Q: The target is small ribosomal subunit protein uS17: MTADRNMRRTVVGRVVSDKMDKTIVVLVETYKTHPLYGKRMKFSKKFKAHDENNTAKVGDIVEIMETRPLSKDKRFRLVRIVEEAVIV

The starting antibody Fv, numbered sequentially along each chain, is: VH: QVQLVQSGAEVKKPGASVKVSCKGSGYYSLNYDDHWVRQAPGQRLEWIGEIDLLFDFLYYNQKFKGRVTLTVDISASTAYMELSSLRSEDTAVYYCARSDSYFTEADAFDVWGQGTLVTVSS VL: DVVMTQSPLSLPVTPGEPASISCRSSQSLLDSNGNNLLNWYLQKPGQSPQLLIYGASNRFSGVPDRFSGSGSGTDFTLKISRVEAEDVGVYYCMQTLQRPYTFGQGTKVEIK

A: Every structure and binding effect here is computed rather than measured, and reflects how a structure prediction model judges the interface.

Q: What does light-chain L97D do?

A: L97, in CDR-L3, only grazes target R40. Predicted binding is essentially unchanged, so the starting design remains the current lead. The aspartate makes no lasting contact, which suggests the leucine adds little here.

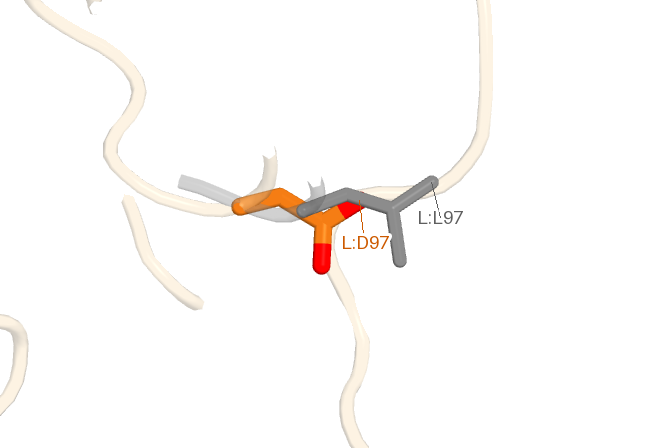
Light-chain L97D is shown with the old side chain gray and the new one orange; target residues, otherwise blue, are too distant to appear. These views use one predicted model apiece and draw its polar contacts as dashes; a bond that most other predictions lack is treated as absent in the text.

Q: What about heavy-chain F55D with light-chain L37Q?

A: F55, in CDR-H2, lies against target T30, F43, S44 and K45, while L37, in CDR-L1, meets target R40. Predicted binding is sharply reduced, and the antibody cannot be placed reliably. A small charged group probably cannot replace a ring covering those strands, though either change could be responsible.

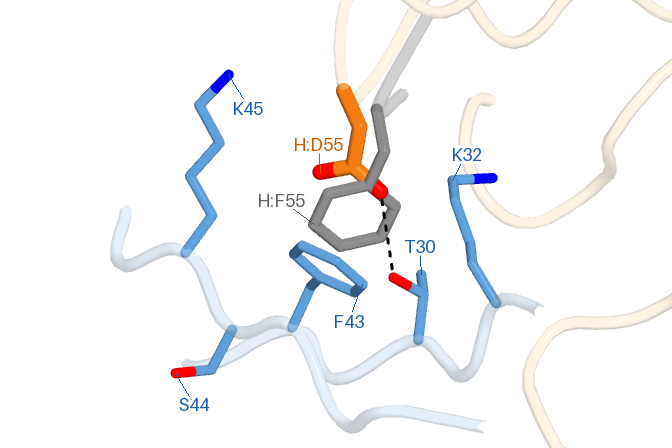
Heavy-chain F55D is shown with target T30, K32, F43, S44 and K45.

Q: And heavy-chain Y28I with L30I?

A: Both CDR-H1 residues form backbone-to-backbone hydrogen bonds with target T10, and L30 also rests against target R9, V11 and F47. The pair is predicted to be very harmful, leaving no dependable model of the complex. Isoleucine branches next to the backbone, and that shape may fit poorly at one or both positions.

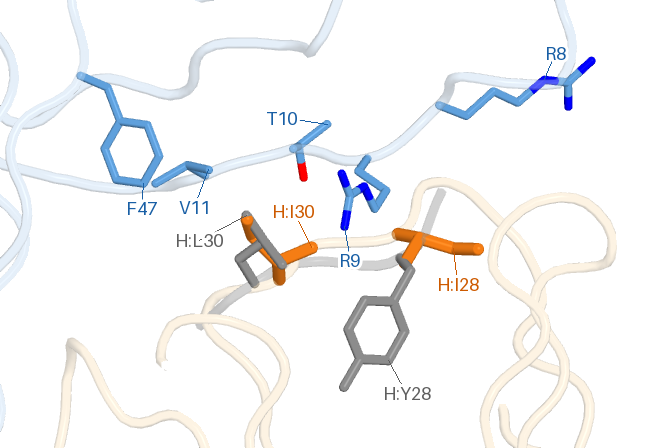
Heavy-chain Y28I and L30I appear beside target R8, R9, T10, V11 and F47.

Q: How do heavy-chain N31W and Y102A fare?

A: N31, in CDR-H1, touches target V11 and V12 and hydrogen-bonds to the V12 backbone. Y102, in CDR-H3, contacts target V12 and I61 and bonds to E83. This design is predicted to bind far more weakly, and its placement is uncertain. Tryptophan may crowd the strand while alanine leaves a hydrophobic patch uncovered.

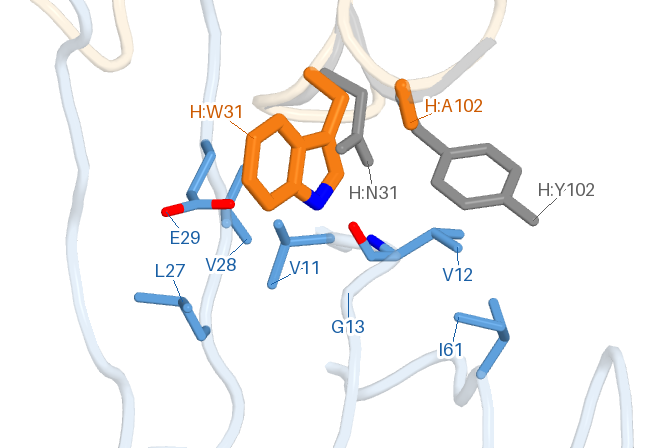
Heavy-chain N31W and Y102A are overlaid on the current lead's pose, near target V11, V12, G13 and I61.

Q: What happens with heavy-chain N31Y and light-chain L37Q?

A: These replace the asparagine bonded to target V12 and the leucine against target R40. Predicted binding is greatly reduced, with no trustworthy arrangement. Both aromatic replacements of N31 fare badly, hinting at limited room, but neither is tested alone.

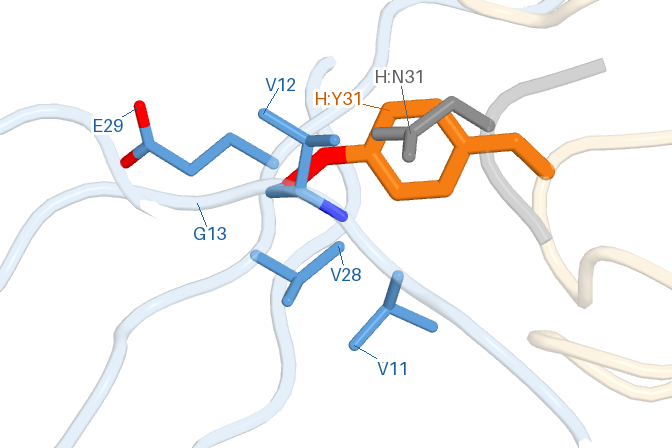
Heavy-chain N31Y is drawn with target V11, V12, G13, V28 and E29.

Q: What about heavy-chain Y27D with light-chain S32N?

A: Y27, in CDR-H1, spreads over target R5, R8, T10 and M65, and S32, in CDR-L1, hydrogen-bonds to target Y31. The design is predicted to bind much more weakly, without a convincing pose. Despite the nearby arginines, a negative charge may be no substitute for the ring's broad surface, although the light-chain change could also contribute.

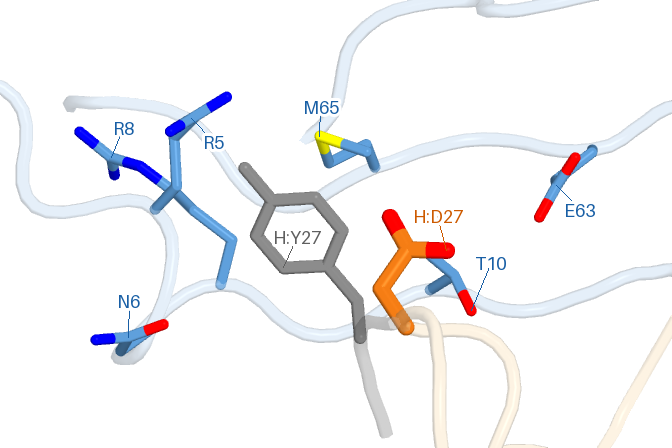
Heavy-chain Y27D is overlaid on the current lead's pose, near target R5, R8, T10 and M65.

Q: And heavy-chain Y59A with Y102F?

A: Y59, in CDR-H2, touches target T33 and P35 and bonds to the T33 backbone. Y102 meets target V12, I61 and E83. Predicted binding is improved, and this design becomes the current lead.

F102 gives up the E83 bond but keeps V12 and I61 and adds target G13, while A59 just brushes P35. Heavy-chain S101 and E105 gain backbone hydrogen bonds with target T30 and R40, respectively. A plain ring may suit the nonpolar patch and let CDR-H3 settle closer, but the credit cannot be divided between the changes.

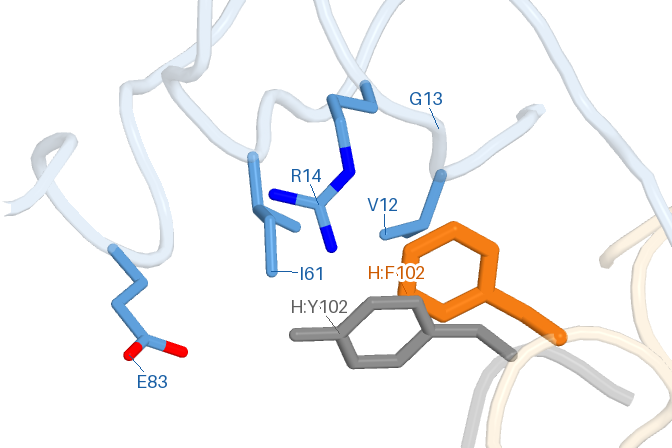
Heavy-chain Y102F is shown with target V12, G13, R14, I61 and E83.

Q: What do heavy-chain L30V and light-chain R99E do?

A: In the current lead, L30 contacts target R9 and V11 and pairs with the T10 backbone. R99, in CDR-L3, bonds to the backbone of target T33 and touches P35, close to the target's similarly charged K32. Predicted binding is greatly reduced.

The antibody shifts: V30 loses V11, E99 keeps only a contact with T33, and heavy-chain F57 leaves target P35 and F43. Valine may be too short, and any relief of charge repulsion apparently fails to offset the losses.

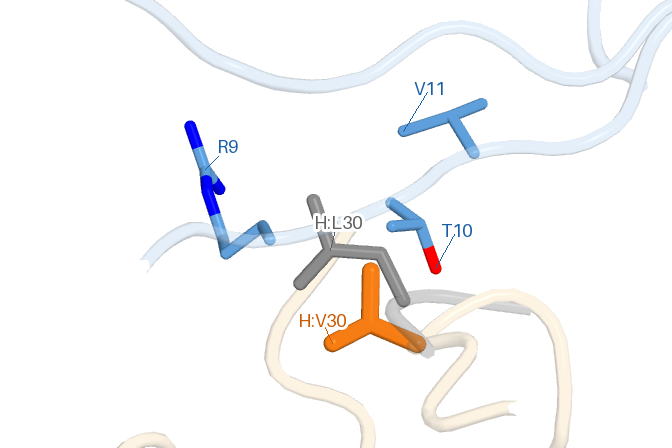
Heavy-chain L30V appears beside target R9, T10 and V11.

Q: How about heavy-chain L30W with N31A?

A: L30 lies along target R9 to V11, and N31 bonds to the target V12 backbone. Together the changes are predicted to be very harmful. W30 retains T10 and V11 but loses R9, and A31 makes no stable contact. Alanine lacks the amide for that hydrogen bond, a plausible cost, though tryptophan's bulk may matter too.

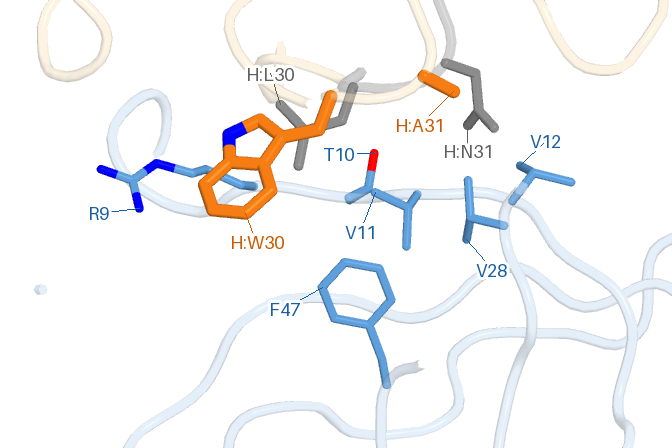
Heavy-chain L30W and N31A are drawn with target R9, T10, V11, V12, V28 and F47.

Q: And heavy-chain Y28Q alone?

A: Y28 engages target T10 through its backbone. The design is predicted to bind more weakly. Q28 keeps that bond, but heavy-chain Y27 loses target R8 and light-chain R99 loses target P35. The tyrosine may help shape the loop, since its direct contacts do not explain the drop.

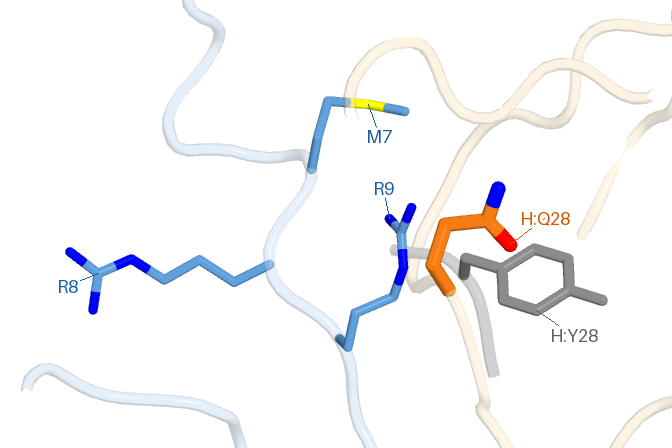
Heavy-chain Y28Q is shown near target M7, R8 and R9.

Q: What does light-chain R99Y do by itself?

A: It replaces the arginine that bonds to target T33 and touches P35, near K32. Predicted binding is reduced. Y99 rests on T33 without the hydrogen bond, and target R40 loses both its salt bridge to light-chain D31 and its contact with light-chain L97. Arginine's bond seems worth the neighboring positive charge.

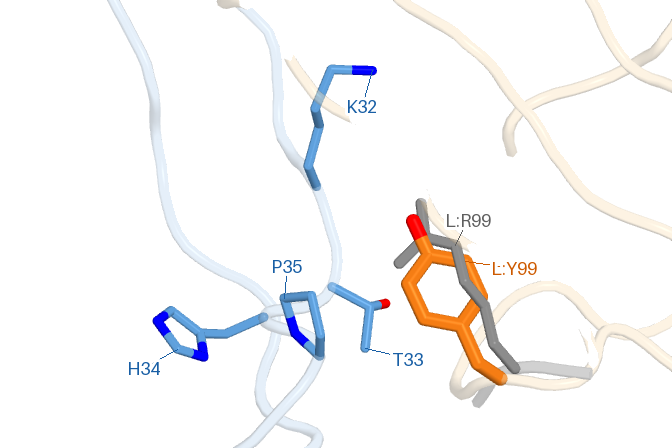
Light-chain R99Y appears with target K32, T33, H34 and P35.

Q: What about heavy-chain A106V with light-chain R99L?

A: A106, in CDR-H3, has no consistent target contact, while R99 holds target T33 and P35. This pair is predicted to be harmful. V106 stays unengaged, L99 touches both target residues without the hydrogen bond, and heavy-chain S101 loses target T30. Packing alone appears insufficient at light-chain 99, though A106V may share the blame.

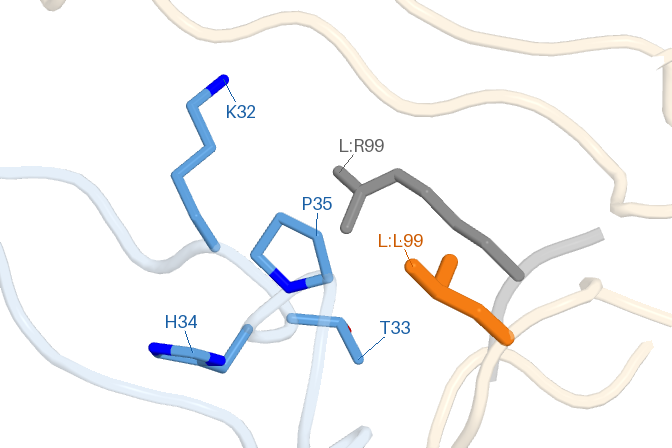
Light-chain R99L is drawn with target K32, T33, H34 and P35.

Q: And light-chain L97D with R99I?

A: L97 now touches target R40, and both residues hydrogen-bond to target T33. The design is predicted to bind more weakly. D97 keeps its backbone bond but leaves R40, while I99 merely touches T33. R40 swaps its salt bridge from light-chain D31 to heavy-chain D107. Every replacement of R99 loses that residue's T33 bond, making this a likely shared cause.

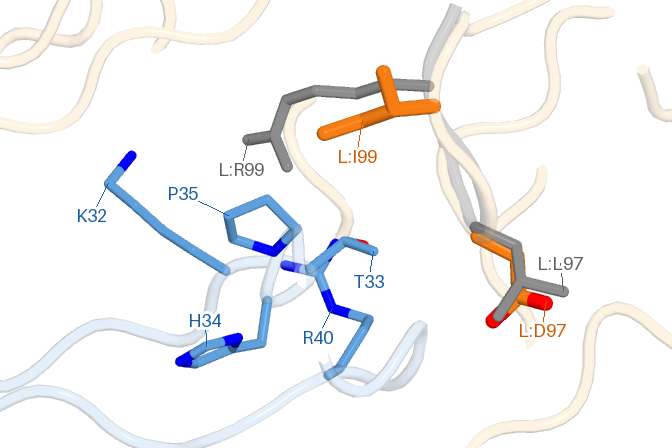
Light-chain L97D and R99I are shown with target K32, T33, H34, P35 and R40.

Q: How do heavy-chain L54W and F55Q fare?

A: L54, in CDR-H2, nestles against target V28, K45 and F47, with a backbone hydrogen bond to K45. F55 covers target T30, F43 and S44. Predicted binding is sharply reduced, and no reliable complex emerges. Tryptophan may overfill the leucine's space, while glutamine, like aspartate earlier, removes an aromatic surface.

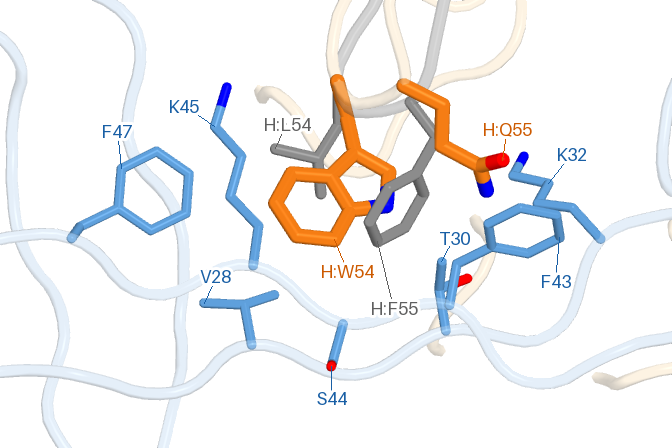
Heavy-chain L54W and F55Q appear among target V28, T30, F43, S44, K45 and F47.

Q: What does heavy-chain D107N do?

A: D107, in CDR-H3, only skims target K32. The change is predicted to be harmless but no better, so it is not carried forward. N107 hydrogen-bonds to target R40 and the Y31 backbone, while heavy-chain S101 and E105 lose their bonds to target T30 and R40. The gains and losses may simply cancel.

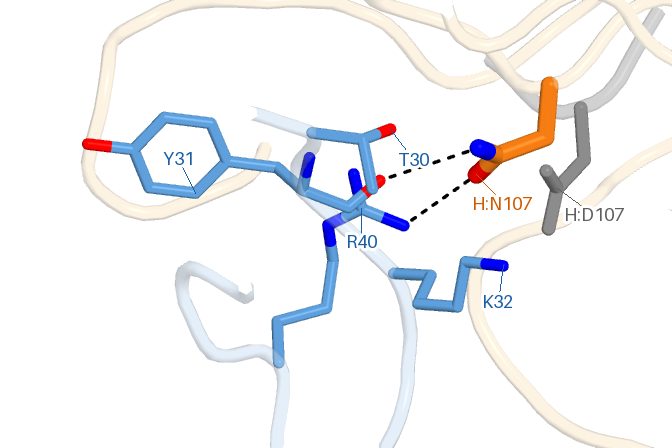
Heavy-chain D107N is drawn with target T30, Y31, K32 and R40.

Q: And heavy-chain D100N with S101N?

A: In CDR-H3, D100 has no stable target contact, and S101 touches target T30 and makes a backbone hydrogen bond with it. This design is predicted to bind more tightly and becomes the current lead. N100 remains unengaged and N101 keeps the same interactions, so the contacts do not explain the gain.

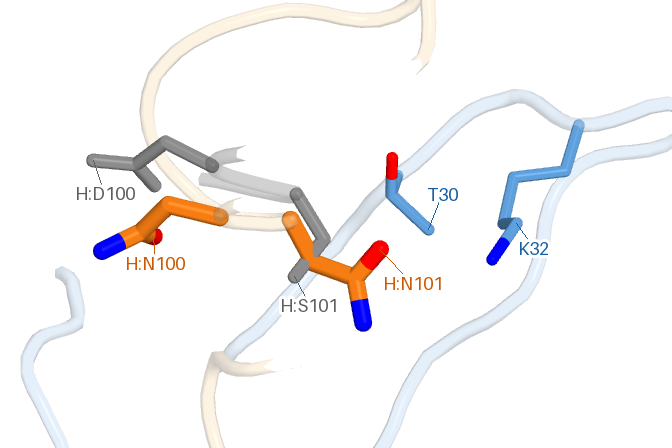
Heavy-chain D100N and S101N are shown near target T30 and K32.

Q: What about heavy-chain D33V?

A: D33, in CDR-H1, forms a salt bridge with target K32. Predicted binding is improved, making this the current lead.

V33 scarcely reaches K32, and heavy-chain E50 also loses its bridge to that lysine. Heavy-chain N101 loses its bond to target T30, and heavy-chain E105 its contact with target Y31. In exchange, heavy-chain F103 meets target V12 and heavy-chain D107 bridges to target R40. Burying several acids around one lysine may cost more in lost hydration than it returns, and valine may let CDR-H3 repack.

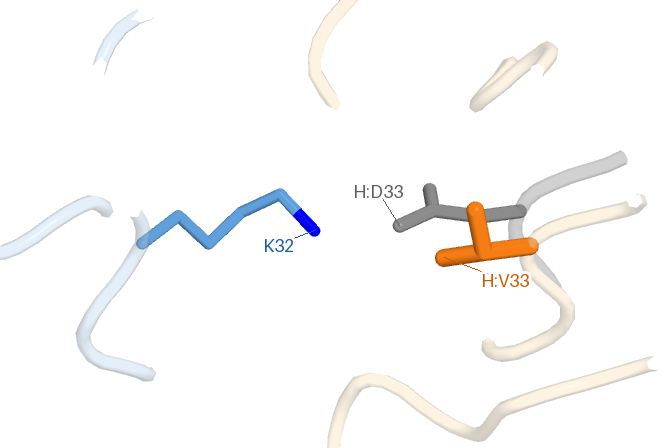
Heavy-chain D33V appears beside target K32.

Q: Which design comes out best overall?

A: The one carrying heavy-chain D33V, Y59A, D100N, S101N and Y102F, with the light chain unaltered. It is predicted to bind far more tightly than the start, with a confidently modelled interface. Its sequence is: VH: QVQLVQSGAEVKKPGASVKVSCKGSGYYSLNYVDHWVRQAPGQRLEWIGEIDLLFDFLAYNQKFKGRVTLTVDISASTAYMELSSLRSEDTAVYYCARSNNFFTEADAFDVWGQGTLVTVSS VL: DVVMTQSPLSLPVTPGEPASISCRSSQSLLDSNGNNLLNWYLQKPGQSPQLLIYGASNRFSGVPDRFSGSGSGTDFTLKISRVEAEDVGVYYCMQTLQRPYTFGQGTKVEIK

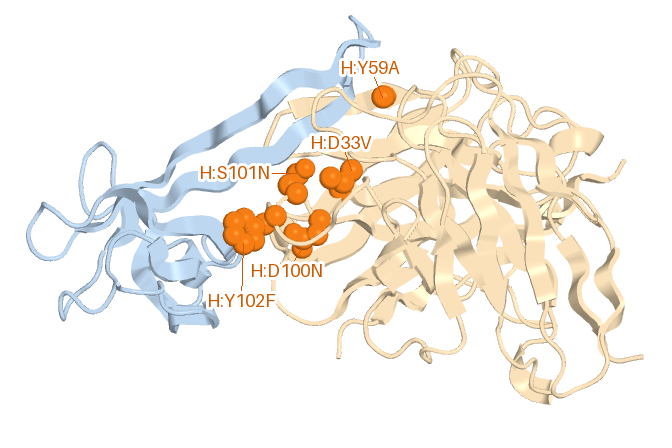
The final complex shows the target in pale blue and the antibody in pale orange, with side chains that differ from the start as orange spheres.

Q: What does this target want from a binder?

A: The predictions favor a CDR-H1 that pairs with the target strand from T10 to V12. That means heavy-chain tyrosines at 27 and 28, leucine at 30 and a compact, hydrogen-bonding asparagine at 31. They also favor well-fitted hydrophobic side chains: heavy-chain L54, F55 and F57 across target V28, F47, F43 and P35, and heavy-chain F102 and F103 around target V12.

Charge is favored selectively. Heavy-chain D52 pairs with target K32, with valine preferred over another acid at heavy-chain 33 and asparagines at 100 and 101. Heavy-chain D107 and light-chain D31 pair with target R40, and light-chain R99 bonds to the target T33 backbone.

The predictions argue against replacing that arginine, making heavy-chain 27 or 55 small and polar, or reshaping heavy-chain 30, 31 or 54. The heavy-chain warnings rest on paired changes, so they are firmer for each region than for any single residue.